# Reading a nanobody interface on 3-oxoacyl-[acyl-carrier-protein] reductase

The target was a 3-oxoacyl-[acyl-carrier-protein] reductase from Pseudomonadota, a type of enzyme known for its role in fatty acid synthesis. The site lay mainly along a short helix, the loop after it and the adjoining strand. The binder was a nanobody of 124 residues.

Target sequence: MNPQISSWHDKRVWVIGASTGIGAATAQKLLAQGARVALSARRPELLAMVADGHPNALIAVLDIVDHASVSAAHTLIMQQWQGIDLVLIIAGGYHEMRADSFDLSAAYRLIDLNIRGTYNCLDLVLPTLLAQGNGGIGIVASVAGYSGLPKALIYGPTKAALINLCESLYIDLHPRGIGAYLINPGFVETPLTAGNDFPMPAMISANEAAQELLHGLERGQFHIHFPRRFTNILRILRLLPYRLYFWLIHKGTGL

Starting nanobody: QVQLVESVGGLVQPGDSLRLSCAASGPISSSTPLAWFRQVPGKEREFVSHILDEEHTRYADSVEGRFTISRDSAKRTVYLQMNTLAPEDTAAYYCAAIKYEIPNGVVAKRIYSWGQGTLVTVSS

Structure prediction before any mutation:
């Protein structure tokens, strides 16, 4: 178990992927609760709107696939805060893909964003947290990383890699008093334009996701997953023999 | 210099809807947030809503769920759809352009252009 957080007041939280979705909602809730929040993403105009002039907000523009930009953002934050209490890596992307539409270029872009980008962040964050001997790091993966799902030919494997990474981070960091948090949301809202034939109950709003994420951090959970009814079903499916697993996935998705 | 021109407001009854528009001209980009403020006589202007794009909107608590802000595809016209109007919504409504500056990572928000305002009256 990770250390509990009883108050966000004056906590120094770096939210990477803060311009949209769960990241934006999380940054806003943290600011409202008195945290000092560094907001990072590619587009400064989006970050500025999320922060909306809040005095505790710090904008640190970066592109996670560009290591130099992550290094520059880290330098800015350390100059202002001289330490970090929590880093949340929420940045990532999704690209729907099935075997009959395999696109190698899109696959490499998603791997670069979800995996390589995460490692770029780790390169800057881990030495900082280890030198401090305190703090924590949270990484947003996905329920799609638990087991193979339709339409997630590349996305699922990248999120599975992040799940495994978080487990390893916990093993290494827990003895050092440093928190490691795995955050697995259900499928995120925004049904793009393509008629959604993948069944719910993965419809969770960014605000609901942010609330559940913060609640899990406050309680010191390692595995923060929500909504729990849906995610627990998927966790149980991981234990099934493949014949039953594939039959149930087909029955539940129609794919 | 950015110039903002609001549509004509109106007189409506409680429960009615009204749609305001604001046309922006001059040096404005799709990255320039546009906003609506309102002012009841004798009080300070208060924030109503702002928008950068369809995924980046914000509303004051007093209007959330009733008002919807939107922006055209050319991003030069902003709209405020006001539903379920009540007498307390009576005010002069102003369109505004927001500028965010980020010196050394710190956000400074200011309104650098205001429209002339348009009166919306909801009969009591």
């Amino acid at each position: 178990m990770n250390p509990q957080i009883s108050s966000w007041h004056d906590k120094r939280v770096w939210v990477i992927g803060a311009s949209t979705g769960i990241g934006a909602a999380t940054a806003q809730k943290l600011l409202a609760q008195g945290a000092r929040v560094a907001l990072s993403a590619r587009r400064p105009e989006l970050l500025a709107m999320v922060a909306d002039g809040h005095p505790n907000a710090l904008i640190a523009v970066l592109d996670i696939v560009d290591h130099a930009s992550v290094s520059a953002a880290h330098t800015l934050i350390m100059q202002q805060w001289q330490g970090i209490d929590l880093v949340l890596i929420i940045a990532g992307g999704y690209h729907e893909m099935r075997a009959d539409s395999f696109d190698l270029s899109a696959a490499y872009r998603l791997i670069d964003l979800n995996i390589r980008g995460t490692y770029n962040c780790l390169d800057l964050v881990l030495p900082t947290l280890l030198a401090q001997g305190n703090g924590g790091i949270g990484i947003v993966a996905s329920v799609a990383g638990y087991s193979g799902l339709p339409k997630a030919l590349i996305y699922g494997p990248t999120k599975a890699a992040l799940i495994n990474l978080c487990e390893s981070l916990y093993i290494d960091l827990h003895p050092r008093g440093i928190g490691a948090y795995l955050i697995n949301p259900g499928f995120v809202e925004t049904p793009l334009t393509a008629g959604n034939d993948f069944p719910m109950p993965a419809m969770i709003s960014a605000n609901e996701a942010a609330q559940e994420l913060l609640h899990g951090l406050e309680r010191g959970q390692f595995h923060i997953h929500f909504p729990r009814r849906f995610t627990n079903i998927l966790r149980i499916l991981r234990l099934l023999p493949y014949r039953l697993y594939f039959w149930l996935i087909h029955k539940g998705t129609g794919l | 210099q950015v110039q903002l021109v609001e549509s004509v407001g109106g007189l409506v009854q409680p429960g009615d809807s009204l749609r305001l528009s604001c046309a922006a001209s001059g040096p404005i980009s799709s990255s320039t947030p546009l906003a609506w403020f309102r002012q009841v006589p004798g009080k300070e202007r208060e924030f109503v809503s702002h928008i950068l794009d369809e995924e980046h909107t914000r509303y004051a608590d007093s209007v959330e769920g009733r008002f919807t802000i939107s922006r055209d595809s050319a991003k030069r016209t902003v709209y405020l759809q006001m539903n379920t109007l009540a007498p307390e919504d009576t005010a002069a409504y102003y369109c505004a352009a927001i500028k965010y500056e980020i010196p050394n990572g710190v956000v400074a928000k200011r309104i650098y252009s205001w429209g002339q305002g348009t009166l919306v009256t909801v009969s009591s």

Residues are numbered sequentially along each chain, rather than by an antibody scheme. All structures and binding effects described here came from computation, and none was measured.

At the start, the binder's CDR2 loop lay against target L46, M49 and D52, while CDR3 reached from the helix across to target I59. Each candidate carried a mutation in the binder and was compared with the parent, meaning the best design up to that point.

## The CDR3 and CDR2 side of the helix

The I102P candidate was built from the starting design, and it was predicted to be much the weaker binder. In the parent, I102 of CDR3 rested on target P44 and I59, whereas the proline variant could not be placed on the target with confidence. Proline has less reach than isoleucine and restricts the backbone, so it may have both removed hydrophobic contact and distorted the loop. The isoleucine stayed.

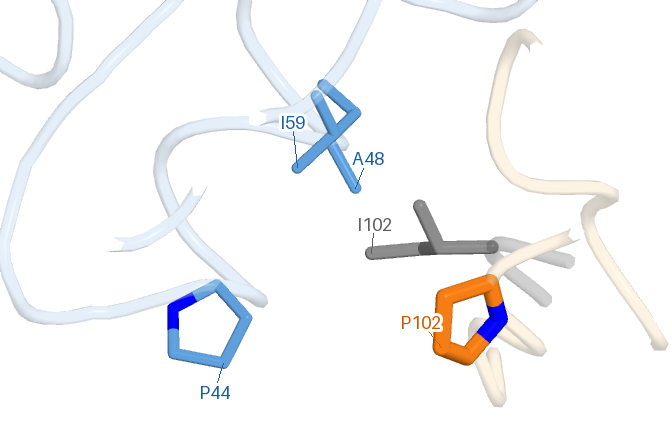
Binder mutation I102P near target P44, A48 and I59, with the old side chain in gray, the new one in orange and target residues in blue. Throughout, dashed lines are the polar contacts of just the one model drawn; the text goes by what most predictions agree on, which may be fewer bonds.

Set against the parent, R58G roughly matched it in predicted binding. The CDR2 arginine had leaned on target D52 and formed a salt bridge with it, while glycine made no lasting contact. That ion pair therefore seemed dispensable, perhaps because other binder residues also engaged D52. With nothing gained, R58 was retained.

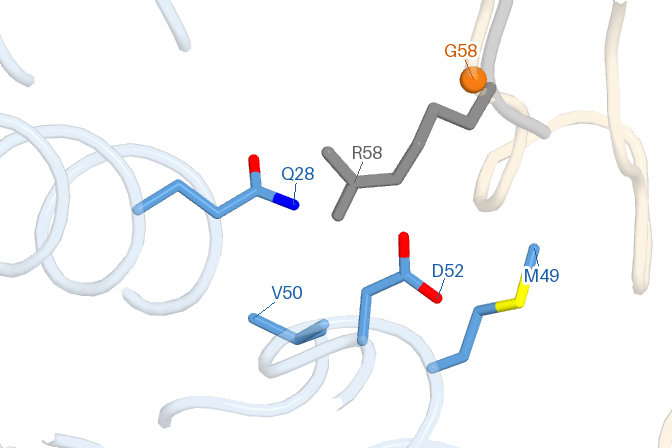
Binder mutation R58G, shown with target Q28, M49, V50 and D52.

As far as predicted binding went, K109Y was severely detrimental. K109 in CDR3 had also formed a salt bridge with target D52, and with tyrosine there the complex had no reliable model. Either the lost positive charge or the bulky ring could have been responsible. The parent kept its lysine.

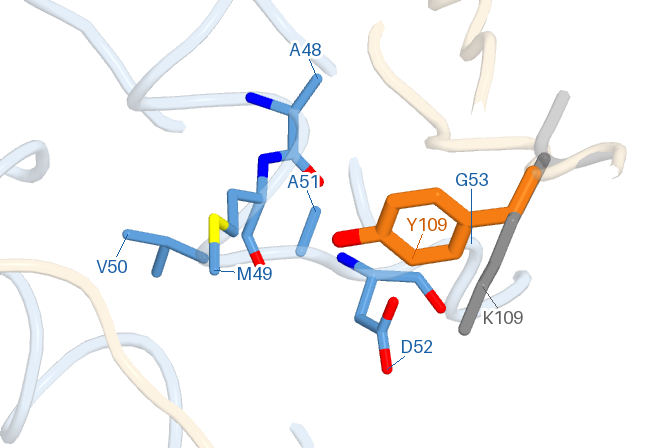
Binder mutation K109Y overlaid on the parent's pose, beside the target stretch from A48 to G53.

With H56N included, the binder was expected to track the parent closely. The CDR2 histidine had made a hydrogen bond to the backbone of target S19 and touched L46 and M49. Asparagine kept only the L46 contact, which suggested that the others contributed little. The mutation was not carried forward.

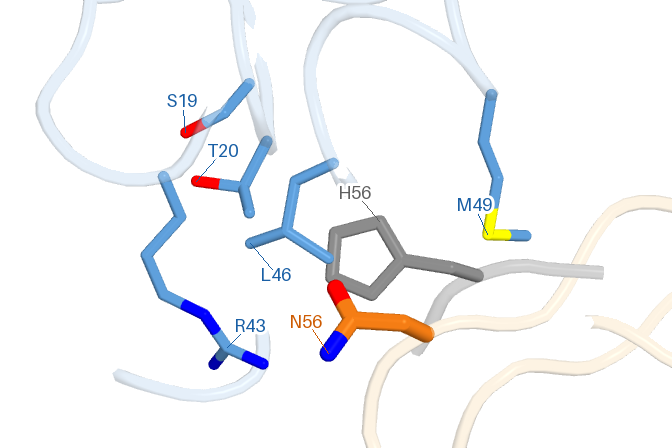
Binder mutation H56N among target S19, T20, R43, L46 and M49.

## CDR1 and the target methionine

Bearing P33V, the binder was predicted to bind the target more strongly. Proline at this CDR1 position had made no consistent contact, but valine settled against target M49, while binder H56 lost its own contact with that residue. A compact hydrophobic side chain plausibly suited the greasy methionine, although freeing the backbone from proline may also have helped. This candidate became the parent.

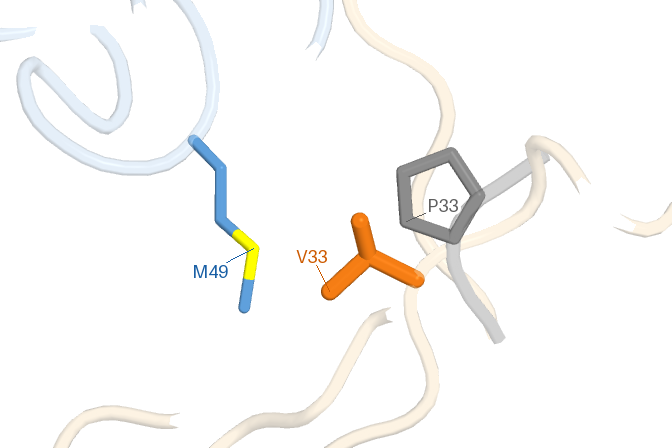
Binder mutation P33V next to target M49.

## CDR3 between the helix and the strand

The computed verdict on V107S was that binding worsened sharply. Valine in CDR3 had nestled against target A48, G53 and I59, and serine held on to none of them. Binder L52 gained a contact with target L46, but this did not make up the loss. The likely problem was a small polar group facing a nonpolar patch that offered little reward for shedding water. Valine was kept.

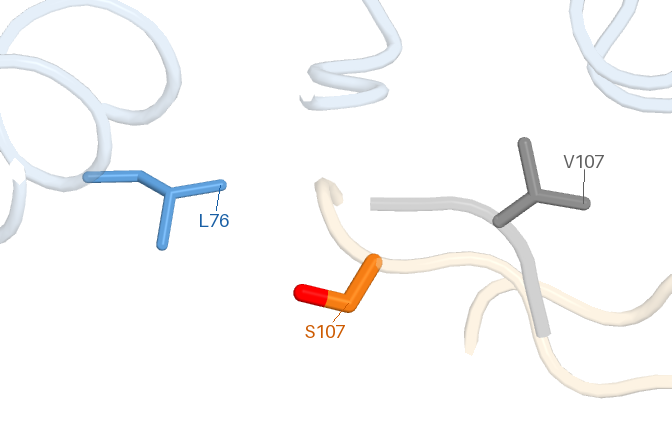
Binder mutation V107S, with the parent overlaid on the candidate's pose and target L76 drawn.

The I102V candidate, built from the same parent, was modelled as the weaker binder. Here isoleucine touched target P44, A48 and I59, while valine, one carbon shorter, reached only I59. Together with the proline result, this suggested that the position needed enough length to span from strand to helix. The mutation was set aside.

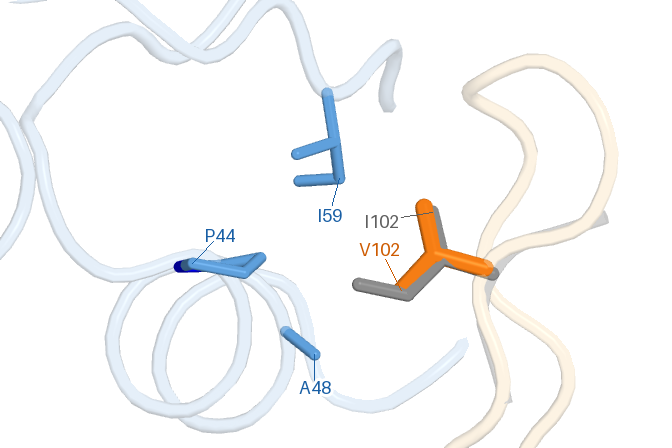
Binder mutation I102V facing target P44, A48 and I59.

Compared with the parent, Y100F fell far short in predicted binding. Phenylalanine preserved the CDR3 tyrosine's packing on target A48, M49 and D52, but lacked the hydroxyl that had formed a hydrogen bond with D52. New contacts from binder L52 to target L46, and from binder H56 to target M49, did not compensate. Because the ring's partners were unchanged, the comparison pointed to the hydrogen bond as the important feature. Y100 remained.

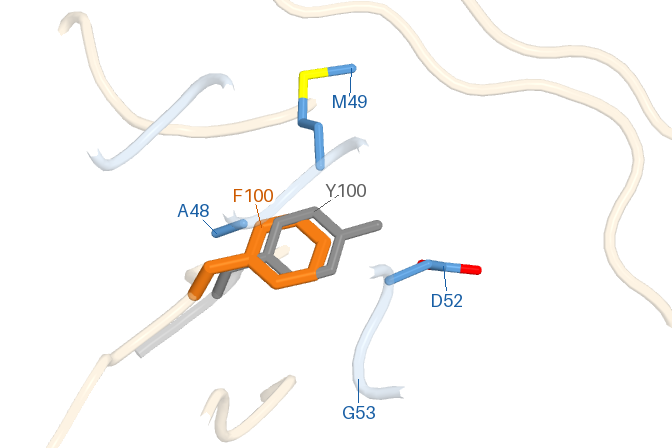
Binder mutation Y100F with target A48, M49, D52 and G53.

For binding to the target, G105Y was predicted to be beneficial. The CDR3 glycine had formed a backbone-to-backbone hydrogen bond with target I59. Tyrosine preserved that bond and added packing against target L76, while binder V107 picked up a contact with target A51. The ring apparently covered more hydrophobic surface without disturbing the backbone pairing. The new parent thus carried P33V+G105Y.

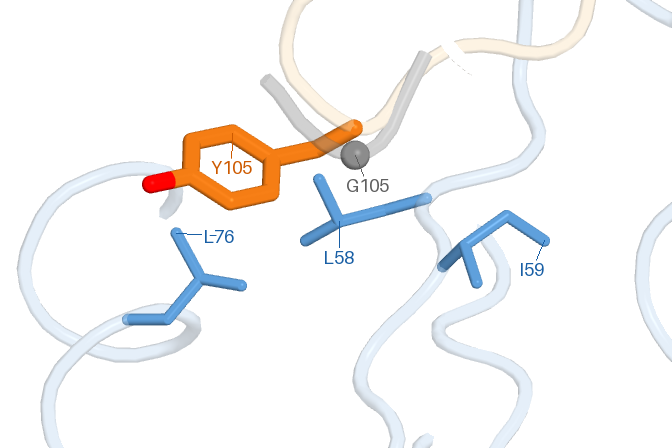
Binder mutation G105Y near target L58, I59 and L76.

With V107S introduced into this parent, the binder was expected to underperform it by a wide margin. Valine now sat against target A48, A51, G53 and I59, and the serine variant found no dependable binding position. The added tyrosine evidently could not stand in for this nonpolar contact, and valine stayed.

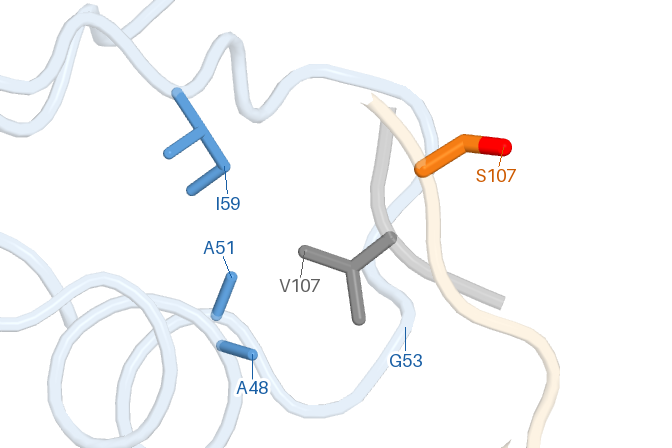
Binder mutation V107S overlaid on the parent's pose, with target A48, A51, G53 and I59.

## The CDR2 edge

Carrying H56K, the binder was predicted to bind far less strongly. In this parent, the histidine touched only target L46, yet lysine left the placement of the whole binder uncertain. Such a modest contact did not explain so large an effect, especially as asparagine had been tolerated earlier. One possibility was that a long, positively charged side chain sat badly near target L46 and R43. H56 was retained.

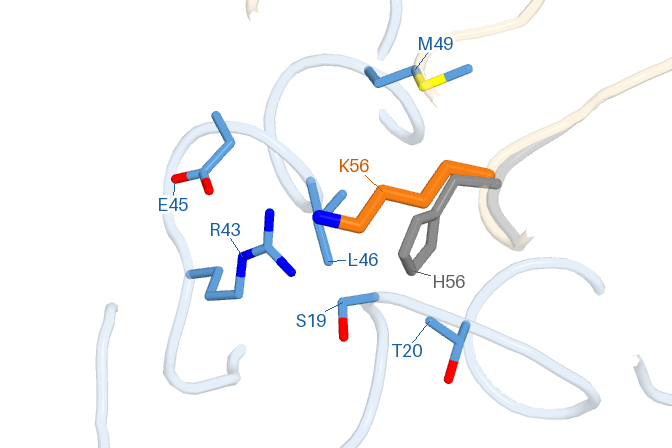
Binder mutation H56K overlaid on the parent's pose, among target S19, T20, R43, E45, L46 and M49.

## The nonpolar contacts of CDR3 and CDR1

For V107I, the computed verdict was much worse binding. The parent's valine fitted against target A48, A51, G53 and I59, but the isoleucine variant yielded no trustworthy complex. Isoleucine is just as nonpolar, so its extra carbon probably crowded a spot where the binder came close to the target backbone. Read alongside serine, it suggested that both size and hydrophobicity mattered. The parent was unchanged.

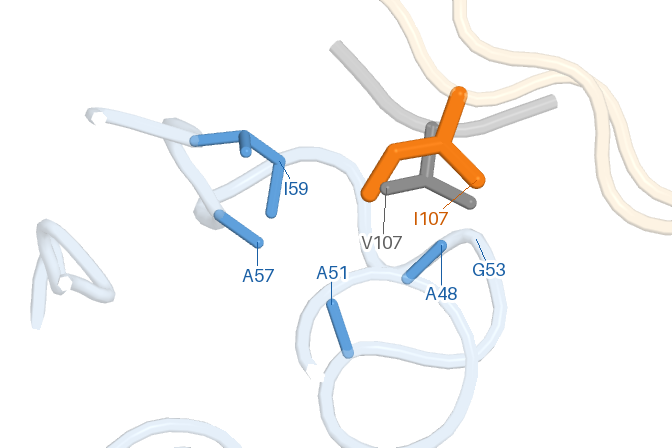
Binder mutation V107I with target A48, A51, G53, A57 and I59.

The V33M candidate was also made from this parent, and it was predicted to be a far weaker binder. Valine had lain against target M49, while with methionine no binding arrangement could be modelled confidently. The longer, more flexible side chain may not have fitted where binder H50, L52 and Y100 already gathered around M49. V33 was kept.

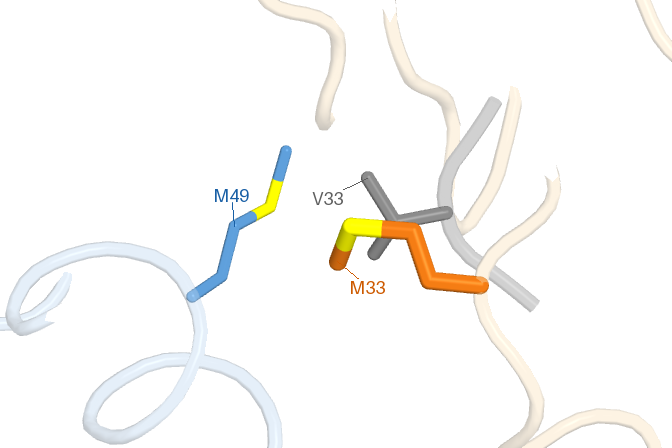
Binder mutation V33M beside target M49.

## CDR3 along the strand

Measured by predicted binding against the parent, V106R outperformed it. The CDR3 valine had only grazed target A57, and arginine brushed P55, A57 and Q80 just as lightly. These contacts did not explain the gain, although a charged side chain may simply have suited a largely exposed position better. The mutation was adopted, giving a parent with P33V+G105Y+V106R.

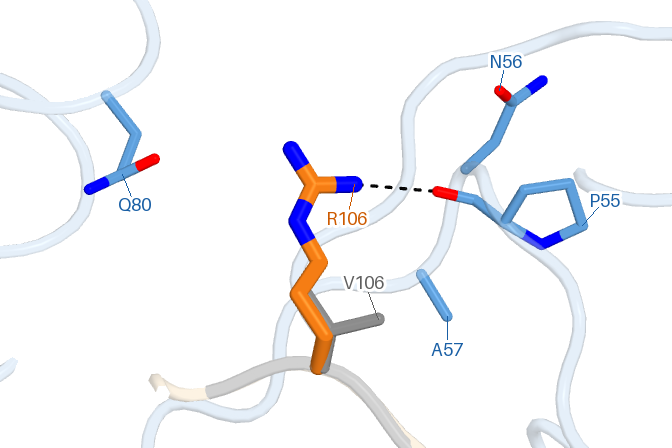
Binder mutation V106R near target P55, N56, A57 and Q80.

As far as modelled binding was concerned, V107S was highly detrimental in this parent. Valine had still occupied the patch formed by target A48, A51, G53 and I59, and serine again left no convincing pose. The neighbouring arginine did not appear to relax the need for nonpolar packing, so V107 remained.

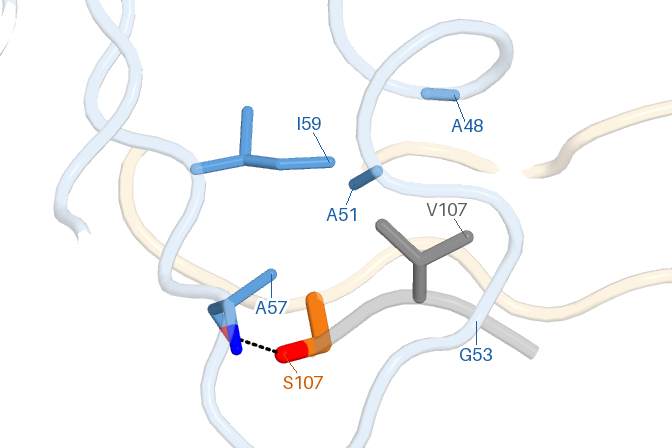
Binder mutation V107S with target A48, A51, G53, A57 and I59.

With I102V included, the binder was expected to underperform the parent. As before, shortening the side chain gave up target P44 and A48 and left only the contact with I59. The same pattern in a different parent supported the idea that isoleucine's reach mattered, and it was retained.

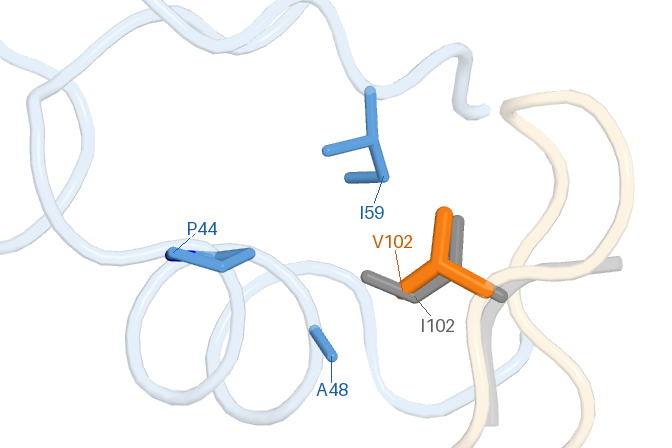
Binder mutation I102V alongside target P44, A48 and I59.

## The whole interface

The best design overall carried P33V+G105Y+V106R. It was predicted to bind far better than the starting nanobody, and its interface was modelled with confidence.

Final nanobody: QVQLVESVGGLVQPGDSLRLSCAASGPISSSTVLAWFRQVPGKEREFVSHILDEEHTRYADSVEGRFTISRDSAKRTVYLQMNTLAPEDTAAYYCAAIKYEIPNYRVAKRIYSWGQGTLVTVSS

In this model, binder R58 kept its salt bridge with target D52 and also touched Q28. The binder's framework residues D61 and E64 formed hydrogen bonds with target N207, but neither was mutated, so their importance remained unknown.

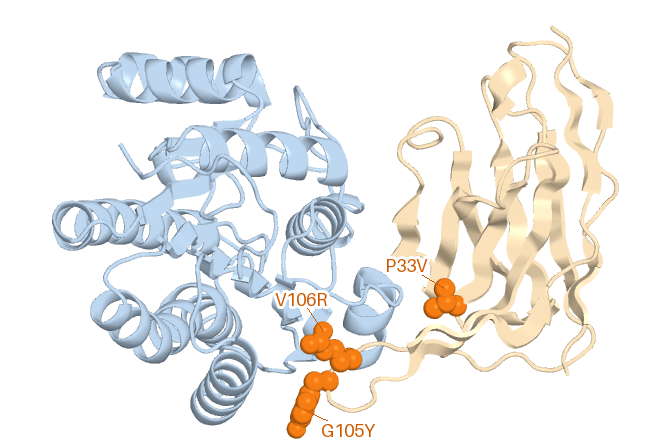
The whole final complex, with the target in pale blue, the binder in pale orange and the side chains that differ from the start as orange spheres.

## What this target wanted from a binder

The predictions favored an interface carried mainly by CDR3, with closely sized nonpolar side chains. Binder position 107 needed valine against target A48, A51, G53 and I59, and position 102 needed the reach of isoleucine to span P44, A48 and I59. Tyrosine at 105 added contact with target L76 while keeping the backbone bond to I59. In CDR1, a compact valine at 33 suited target M49.

At target D52, the predictions favored the hydroxyl of binder Y100 and the lysine at 109, whereas the salt bridge from binder R58 appeared optional. At the edges, arginine was preferred to valine at binder position 106, and either histidine or asparagine served at 56.

The changes to avoid, on these predictions, were serine or isoleucine at binder position 107, proline or valine at 102, phenylalanine at 100, tyrosine at 109, methionine at 33 and lysine at 56. Even conservative swaps were costly in the core, where one carbon or one hydroxyl was enough to weaken predicted binding.